A loop lysine, hydrogen-bonded to the starting binder's backbone, marks this site on a GNAT acetyltransferase domain-containing protein from Paenibacillus. The binder is a helical miniprotein of 85 residues. All structures and outcomes here are computed, with no experiment behind them.

Target: METVIRSIHESELDTFLEVLKEGARWIAANRIPMWNESDLTAHRLLDGLTINHFYAAYIDGEIAAVMILLEEDSFFWPEDQQNDALYLHKLCIRRKYSKTGLSGSMLAFATNVAQSRNKSYLKLDCASDRPPLRQFYEKHGFQLVREANTVYPTAFYRLKIKSYAEA

Starting binder: SLEQDLRYFRRFIEKVMERADEDQAQPLQEVADEVEIVLDFADELSEREREERFRRLLREFEDLLRKFGFSKALRAFYFFFFFFH

Co-folded model of the target and the binder:
């Protein structure tokens, strides 16, 4: 079994998007979504970003997980002005691969990217009313920075990244 | 729920308005007011009618964010309301 985690090519964006849609269908199974699936377009996903912000894990050539890594995130972290963090969004593991430890591998990859770019932190946010998700990040060393009611109840987490120079 | 999602959308609009000037805030407030109408008339509208109005308001708001150049708000908007996480 060969696992590869890397940024994607533009030709892989539709496959990336289908992983996000799969995750959304699972989370929203018992409610009428405010979005139509035809509204979930590559154009909207890519707006204001470049393809090199988009990462995926492949197991034996099949897409298994996705995430987005940003170097700024001023809407969610308006106080951040030091350019010292990498921001993780949309970490999503396909259900077929949910028991493979891949989520930990994705976080480890994101940590390595942050370290290679001399970032002090890996940061993310999640809904504060999702205890299993919060426990997952806390298990991986993320520390709660704050909780806020920005749009919905949100927990903000960071992970301290060891400097390359300290090695 | 649809009602909770409409309330989250209204709150998002309000957050964008905090950083807008008065000329930009006026049309944003009009979208928020229409969200309130959908919420207030929930018992009188079918679920399909509420969804259709909600989707229309999402697109009107999207167009305003683009018109005003609120690119970071637009990305957050997409992450919250088009690409649920």
């Amino acid at each position: 079994m060969e696992t590869v985690i890397r940024s994607i090519h533009e030709s892989e964006l539709d496959t990336f998007l289908e992983v996000l849609k799969e995750g959304a269908r699972w989370i929203a199974a018992n409610r009428i979504p405010m979005w139509n699936e035809s509204d979930l377009t590559a154009h909207r996903l890519l707006d204001g970003l470049t393809i090199n912000h988009f990462y995926a894990a492949y197991i034996d050539g099949e897409i298994a997980a996705v995430m987005i890594l940003l170097e700024e995130d001023s809407f969610f972290w308006p106080e951040d002005q030091q350019n010292d963090a990498l921001y993780l969004h949309k970490l999503c593991i396909r259900r077929k691969y949910s028991k493979t430890g891949l989520s930990g591998s994705m976080l480890a990859f994101a940590t390595n990217v942050a370290q290679s770019r001399n970032k002090s932190y890996l940061k993310l946010d999640c809904a504060s009313d999702r205890p299993p998700l919060r426990q997952f990040y806390e298990k991986h060393g993320f520390q709660l920075v704050r909780e806020a009611n920005t749009v919905y109840p949100t927990a903000f987490y960071r992970l301290k990244i060891k400097s390359y120079a300290e090695a | 729920s649809l009602e909770q999602d409409l309330r989250y959308f209204r709150r998002f609009i309000e957050k964008v308005m905090e950083r807008a000037d008065e000329d930009q805030a006026q049309p944003l407030q009009e979208v928020a007011d229409e969200v309130e109408i959908v919420l207030d008339f929930a018992d009188e509208l079918s679920e399909r009618e509420r969804e259709e109005r909600f989707r229309r308001l999402l697109r009107e708001f999207e167009d305003l964010l683009r018109k005003f150049g609120f690119s970071k708000a637009l990305r957050a908007f997409y992450f919250f309301f088009f690409f649920f996480h």

Each step makes replacements in the template, the best design so far, and is judged against it. Replacements carry forward only where stated.

## Step 1: K15I and F84D

Problem: Do K15I and F84D hurt binding?

Solution: No, they are predicted to help, and both enter the template. In binder helix 1, Lys15 only grazes target Thr150, whereas Ile15 nestles against Phe75, Thr150 and Val151. In the binder's tail, Asp84 replaces a loosely engaged phenylalanine and forms a salt bridge with target Lys90. Either the nonpolar fit or the charge pairing could be responsible.

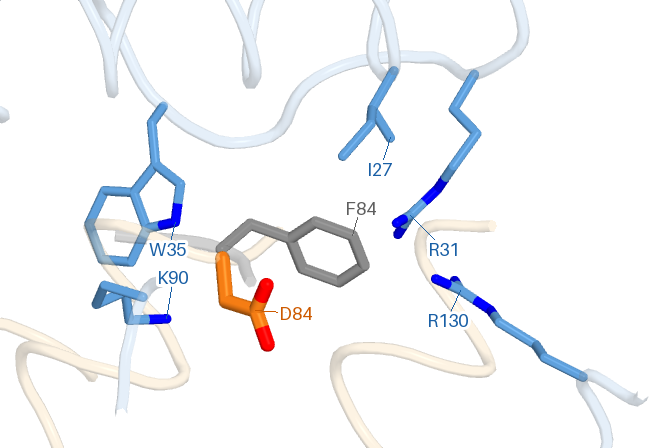
F84D near target Arg31 and Lys90, with the old side chain gray, the new one orange and target residues blue. Each close-up shows one of several predicted models, with close polar atoms joined by dashes; the description keeps to bonds found in a majority of the models.

## Step 2: F12R and E62Q

Problem: Would F12R with E62Q mature affinity?

Solution: No, predicted affinity erodes sharply. In the template, Phe12 of helix 1 rests on target Phe75 and Val151, and Glu62 of helix 3 pairs with target Arg44. The variant cannot be placed reliably, but adding charge at a nonpolar patch and removing a salt bridge are both plausible costs.

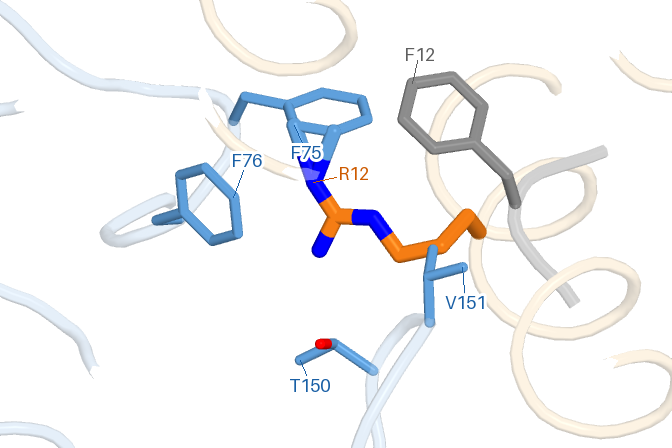
F12R near target Phe75 and Val151.

## Step 3: V38I and F80I

Problem: Do V38I and F80I make a stronger or weaker candidate?

Solution: Neither; the prediction is about equivalent. Binder position 38, in helix 2, has no lasting target contact either way. In helix 4, Ile80 keeps the phenylalanine's contacts with target Val151 and Tyr152 and adds Phe76, suggesting that a ring is optional here.

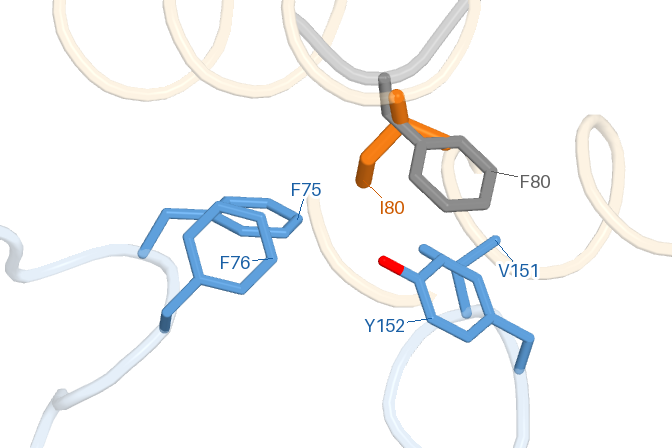
F80I near target Phe76, Val151 and Tyr152.

## Step 4: F12Q and F82H

Problem: What do F12Q and F82H do to the interaction?

Solution: They greatly loosen the modelled interaction, leaving no dependable pose. Besides Phe12, the binder gives up Phe82 of helix 4, which lies against target Trp35, Asp39, Leu40 and Arg44. More polar side chains probably substitute poorly for one or both rings.

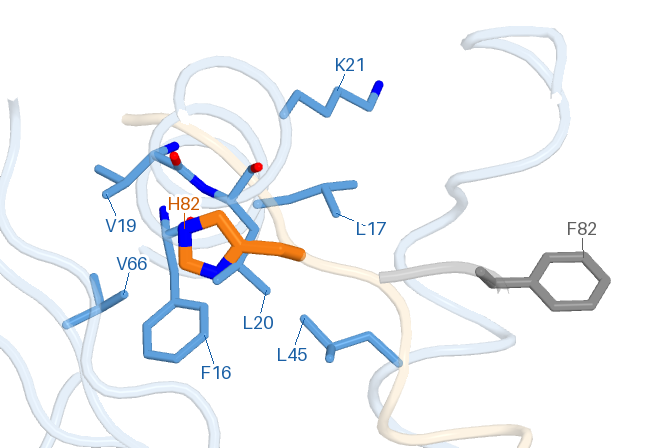
F82H, overlaid on the template's pose, near target Leu17, Leu20 and Leu45.

## Step 5: E47D and F83N

Problem: Are E47D and F83N predicted to strengthen or weaken binding?

Solution: They are predicted to weaken it. The binder's tail residue Phe83 sits among target Leu17, Leu40, Arg44, Leu45 and Lys90, while Asn83 merely brushes Ile27 and Lys90. In helix 3, Asp47 loses a faint contact with target Ile32. Vacating the leucine cluster seems the likelier cost.

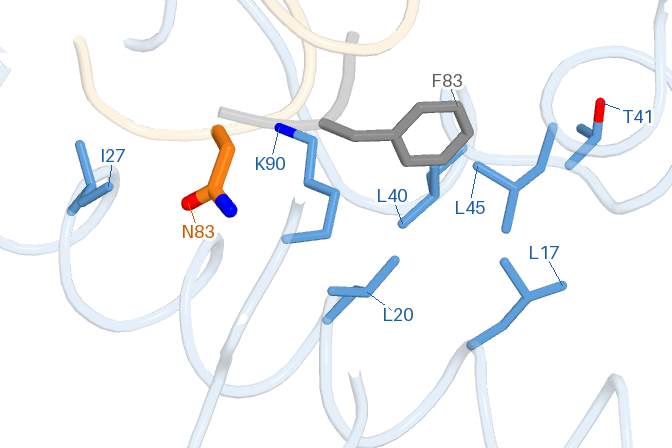
F83N near target Leu17, Leu40 and Leu45.

## Step 6: A76L and F83I

Problem: Do A76L and F83I hurt binding?

Solution: Yes, predicted binding suffers badly, and no trustworthy pose emerges. Binder Ala76, in helix 4, touches target Phe75, where leucine may be too bulky. Ile83 stays hydrophobic but may fit the target's leucines less well than a flat ring.

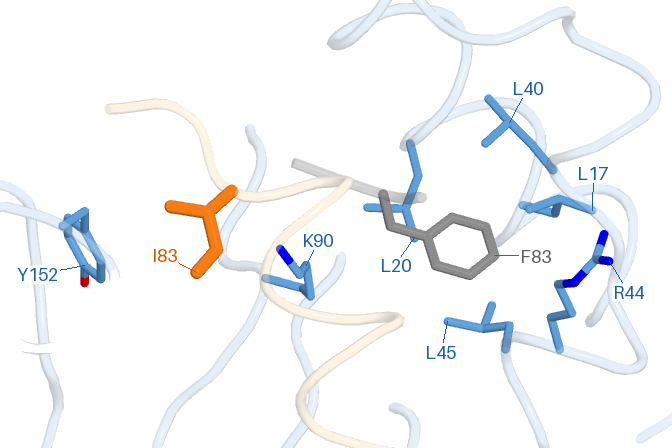
F83I, overlaid on the template's pose, near target Leu17, Leu40 and Leu45.

## Step 7: D5H and D84G

Problem: Would D5H with D84G count as affinity-maturing?

Solution: Yes, predicted affinity improves, and both join the template. In helix 1, His5 keeps contact with target Met34 but gives up the salt bridge to Arg31. In the tail, Gly84 trades the salt bridge with target Lys90 for a hydrogen bond from its own backbone, perhaps helped by glycine's flexibility. Binder Glu51 and Arg55 also gain contacts along the target's Ile32–Trp35 loop.

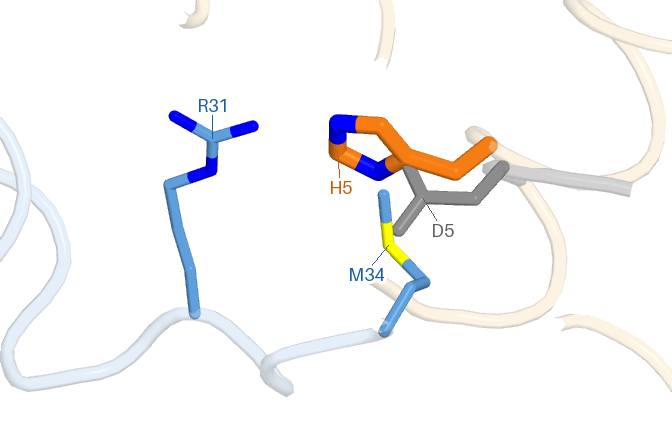
D5H near target Arg31 and Met34.

## Step 8: E62R and R75L

Problem: Is the variant with E62R and R75L a stronger or weaker candidate?

Solution: Far weaker, by prediction. In helix 3, Arg62 abandons target Arg44 for Asp39 and Met34. In helix 4, Leu75 still touches target Leu49 and Leu70 but cannot pair with Glu72. The binder shifts, suggesting that one or both original salt bridges help position it.

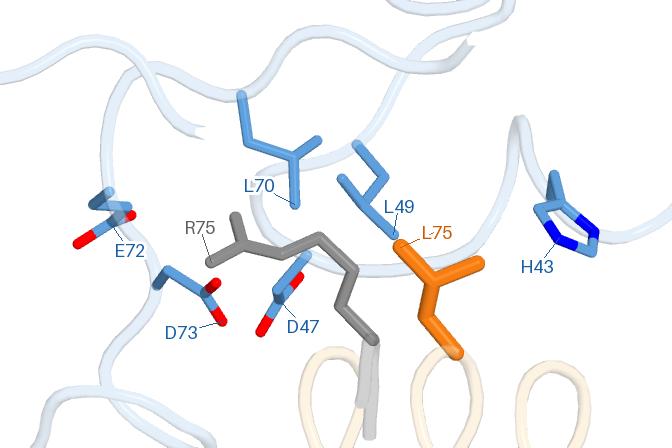
R75L near target Leu49, Leu70 and Glu72.

## Step 9: E51L and K72Y

Problem: What do E51L and K72Y do to the interaction?

Solution: They tighten the modelled interaction, and the template takes both. In helix 3, Leu51 keeps target Ile32 and adds Met34, nonpolar partners suited to leucine. In helix 4, Tyr72 lies against target Ser74 and Phe75, whereas lysine touches Glu72. Binder Arg55 also gains hydrogen bonds, and Arg66 pairs with target Asp47, so the benefit may be distributed.

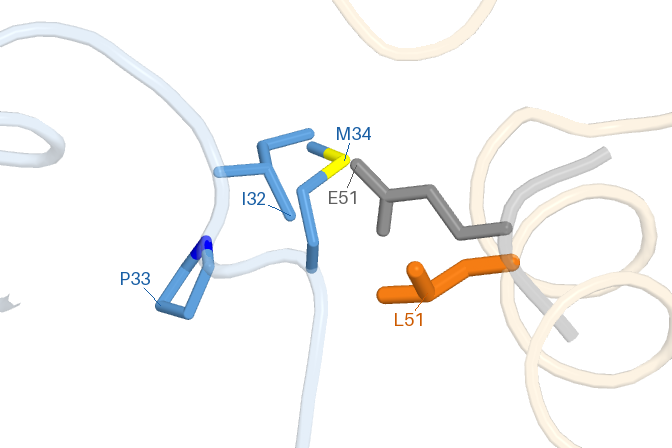
E51L near target Ile32 and Met34.

## Step 10: Y72E and Y78L

Problem: Should Y72E and Y78L strengthen or weaken binding?

Solution: They are predicted to weaken it greatly. Both lie in helix 4. Binder Glu72 lands near target Glu72 and Asp73, which probably repel it. Binder Tyr78 rests against target Arg44 and Asp47, while Leu78 scarcely reaches Arg44.

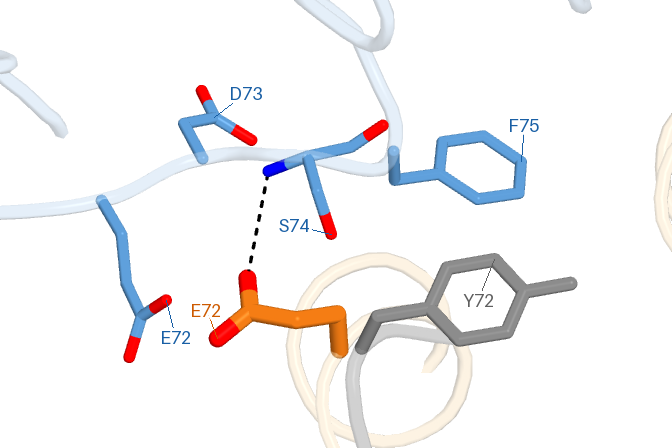
Y72E near target Glu72, Asp73 and Ser74.

## Step 11: F79W and H85F

Problem: Do F79W and H85F hurt binding?

Solution: Yes, predicted binding falls steeply. In helix 4, Trp79 retains target Ile68, His89 and Lys90 and adds Leu45, Leu49 and Leu70. At the binder's end, Phe85 touches target Tyr152 without histidine's hydrogen bond. That loss may matter, but the contacts do not explain so large a drop.

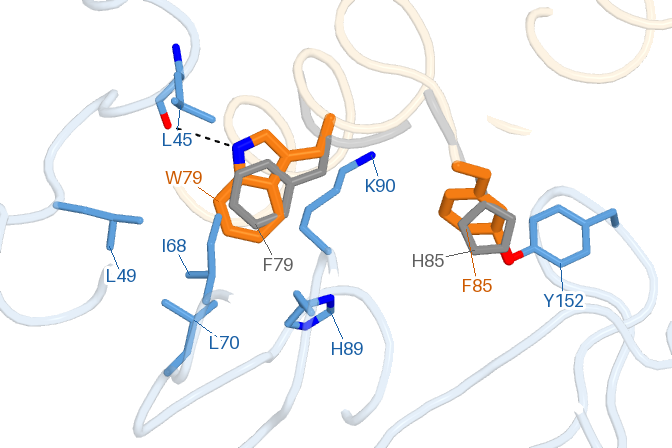
F79W and H85F near target Ile68, His89, Lys90 and Tyr152.

## Step 12: A42S and R66K

Problem: Would A42S with R66K mature affinity?

Solution: No, predicted affinity stays about flat. Binder position 42, in helix 2, makes no stable target contact before or after. In helix 3, Lys66 loses arginine's salt bridge to target Asp47, a pairing that appears dispensable.

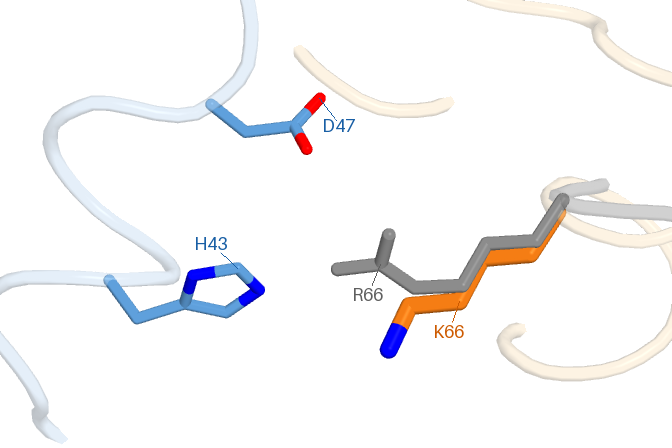
R66K near target His43 and Asp47.

## Step 13: Y8Q and Y78R

Problem: Do Y8Q and Y78R give a stronger or weaker candidate?

Solution: Neither; computed binding seems equivalent. In helix 1, Gln8 keeps target Val151 but loses Tyr152. In helix 4, Arg78 still lies along target Arg44 and now forms a salt bridge with Asp47, while binder Arg66 loses its own. The new pairing may offset repulsion from Arg44.

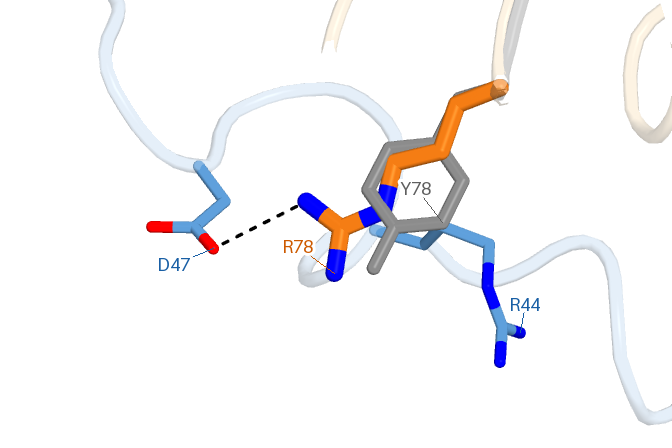
Y78R near target Arg44 and Asp47.

## Step 14: R55D and Y78F

Problem: How do R55D and Y78F affect the interaction?

Solution: They loosen the modelled interaction severely. Arg55, in helix 3, hydrogen-bonds to target Asn36 and the backbone of Pro33, Met34 and Trp35. Short, acidic Asp55 cannot donate such bonds. In helix 4, Phe78 loses target Arg44 and Asp47, and the whole binder moves. Either replacement could contribute.

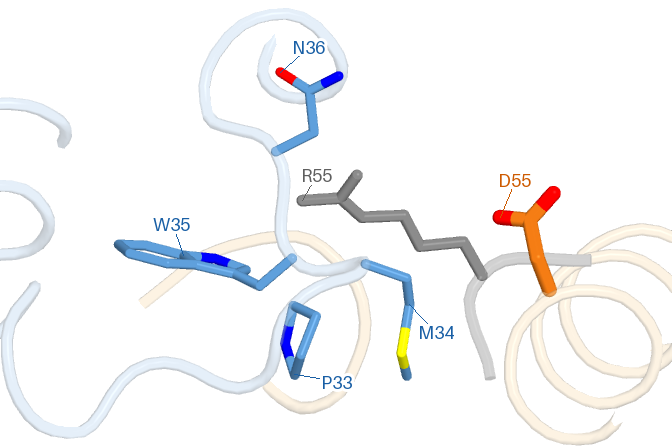
R55D near target Pro33, Met34, Trp35 and Asn36.

## Step 15: R55Q and F79W

Problem: Are R55Q and F79W expected to strengthen or weaken binding?

Solution: They are expected to weaken it. Of arginine's hydrogen bonds, binder Gln55 retains only that to the backbone of target Met34. Binder Trp79 again adds target Leu45, Leu49 and Leu70. Both tryptophan variants fare worse despite broader contact, hinting at excess bulk, though neither isolates F79W.

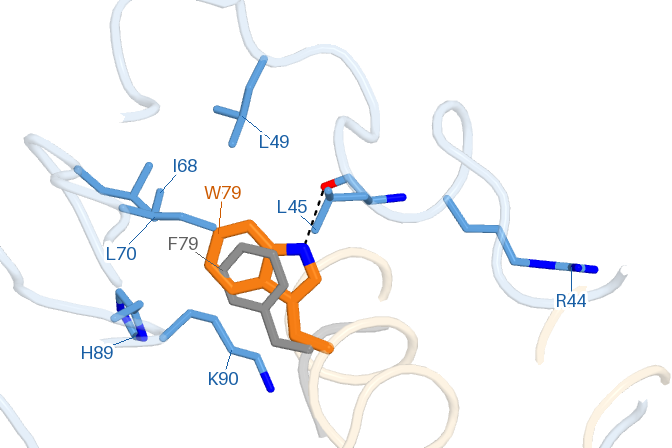
F79W near target Leu45, Leu49, Ile68 and Leu70.

## What the target wants

The best design comes from step 9 and combines D5H, K15I, E51L, K72Y and F84G, the last by way of aspartate. Its predicted binding is far better than the starting binder's.

Final binder: SLEQHLRYFRRFIEIVMERADEDQAQPLQEVADEVEIVLDFADELSERERLERFRRLLREFEDLLRKFGFSYALRAFYFFFFFGH

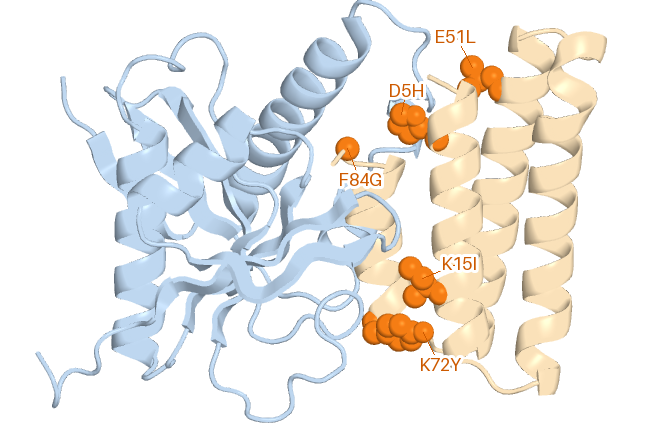
The final complex, with the target pale blue, the binder pale orange and side chains that differ from the start as orange spheres.

Replacements come in pairs throughout, so individual preferences are inferred. The predictions favor hydrophobic coverage: binder Phe12 and Ile15 on target Phe75 and Val151, binder Leu51 on Ile32 and Met34, and binder Tyr72 on Phe75. They favor phenylalanine at binder position 79, beside target Ile68 and His89, and at 82 and 83, around target Leu40.

Among polar contacts, they favor binder Arg55 bonding to the target's Pro33–Asn36 loop, binder Glu62 and Arg75 opposite target Arg44 and Glu72, binder Gly84 offering its backbone to target Lys90, and binder His85 bonding to target Tyr152.

Binder positions 8, 38, 42, 66 and 80 tolerate the replacements tried, and 78 accepts tyrosine or arginine, both reaching target Asp47. The predictions disfavor polar residues at binder positions 12, 82 and 83, acids at 55 and 72, and possibly extra bulk at 76 and 79.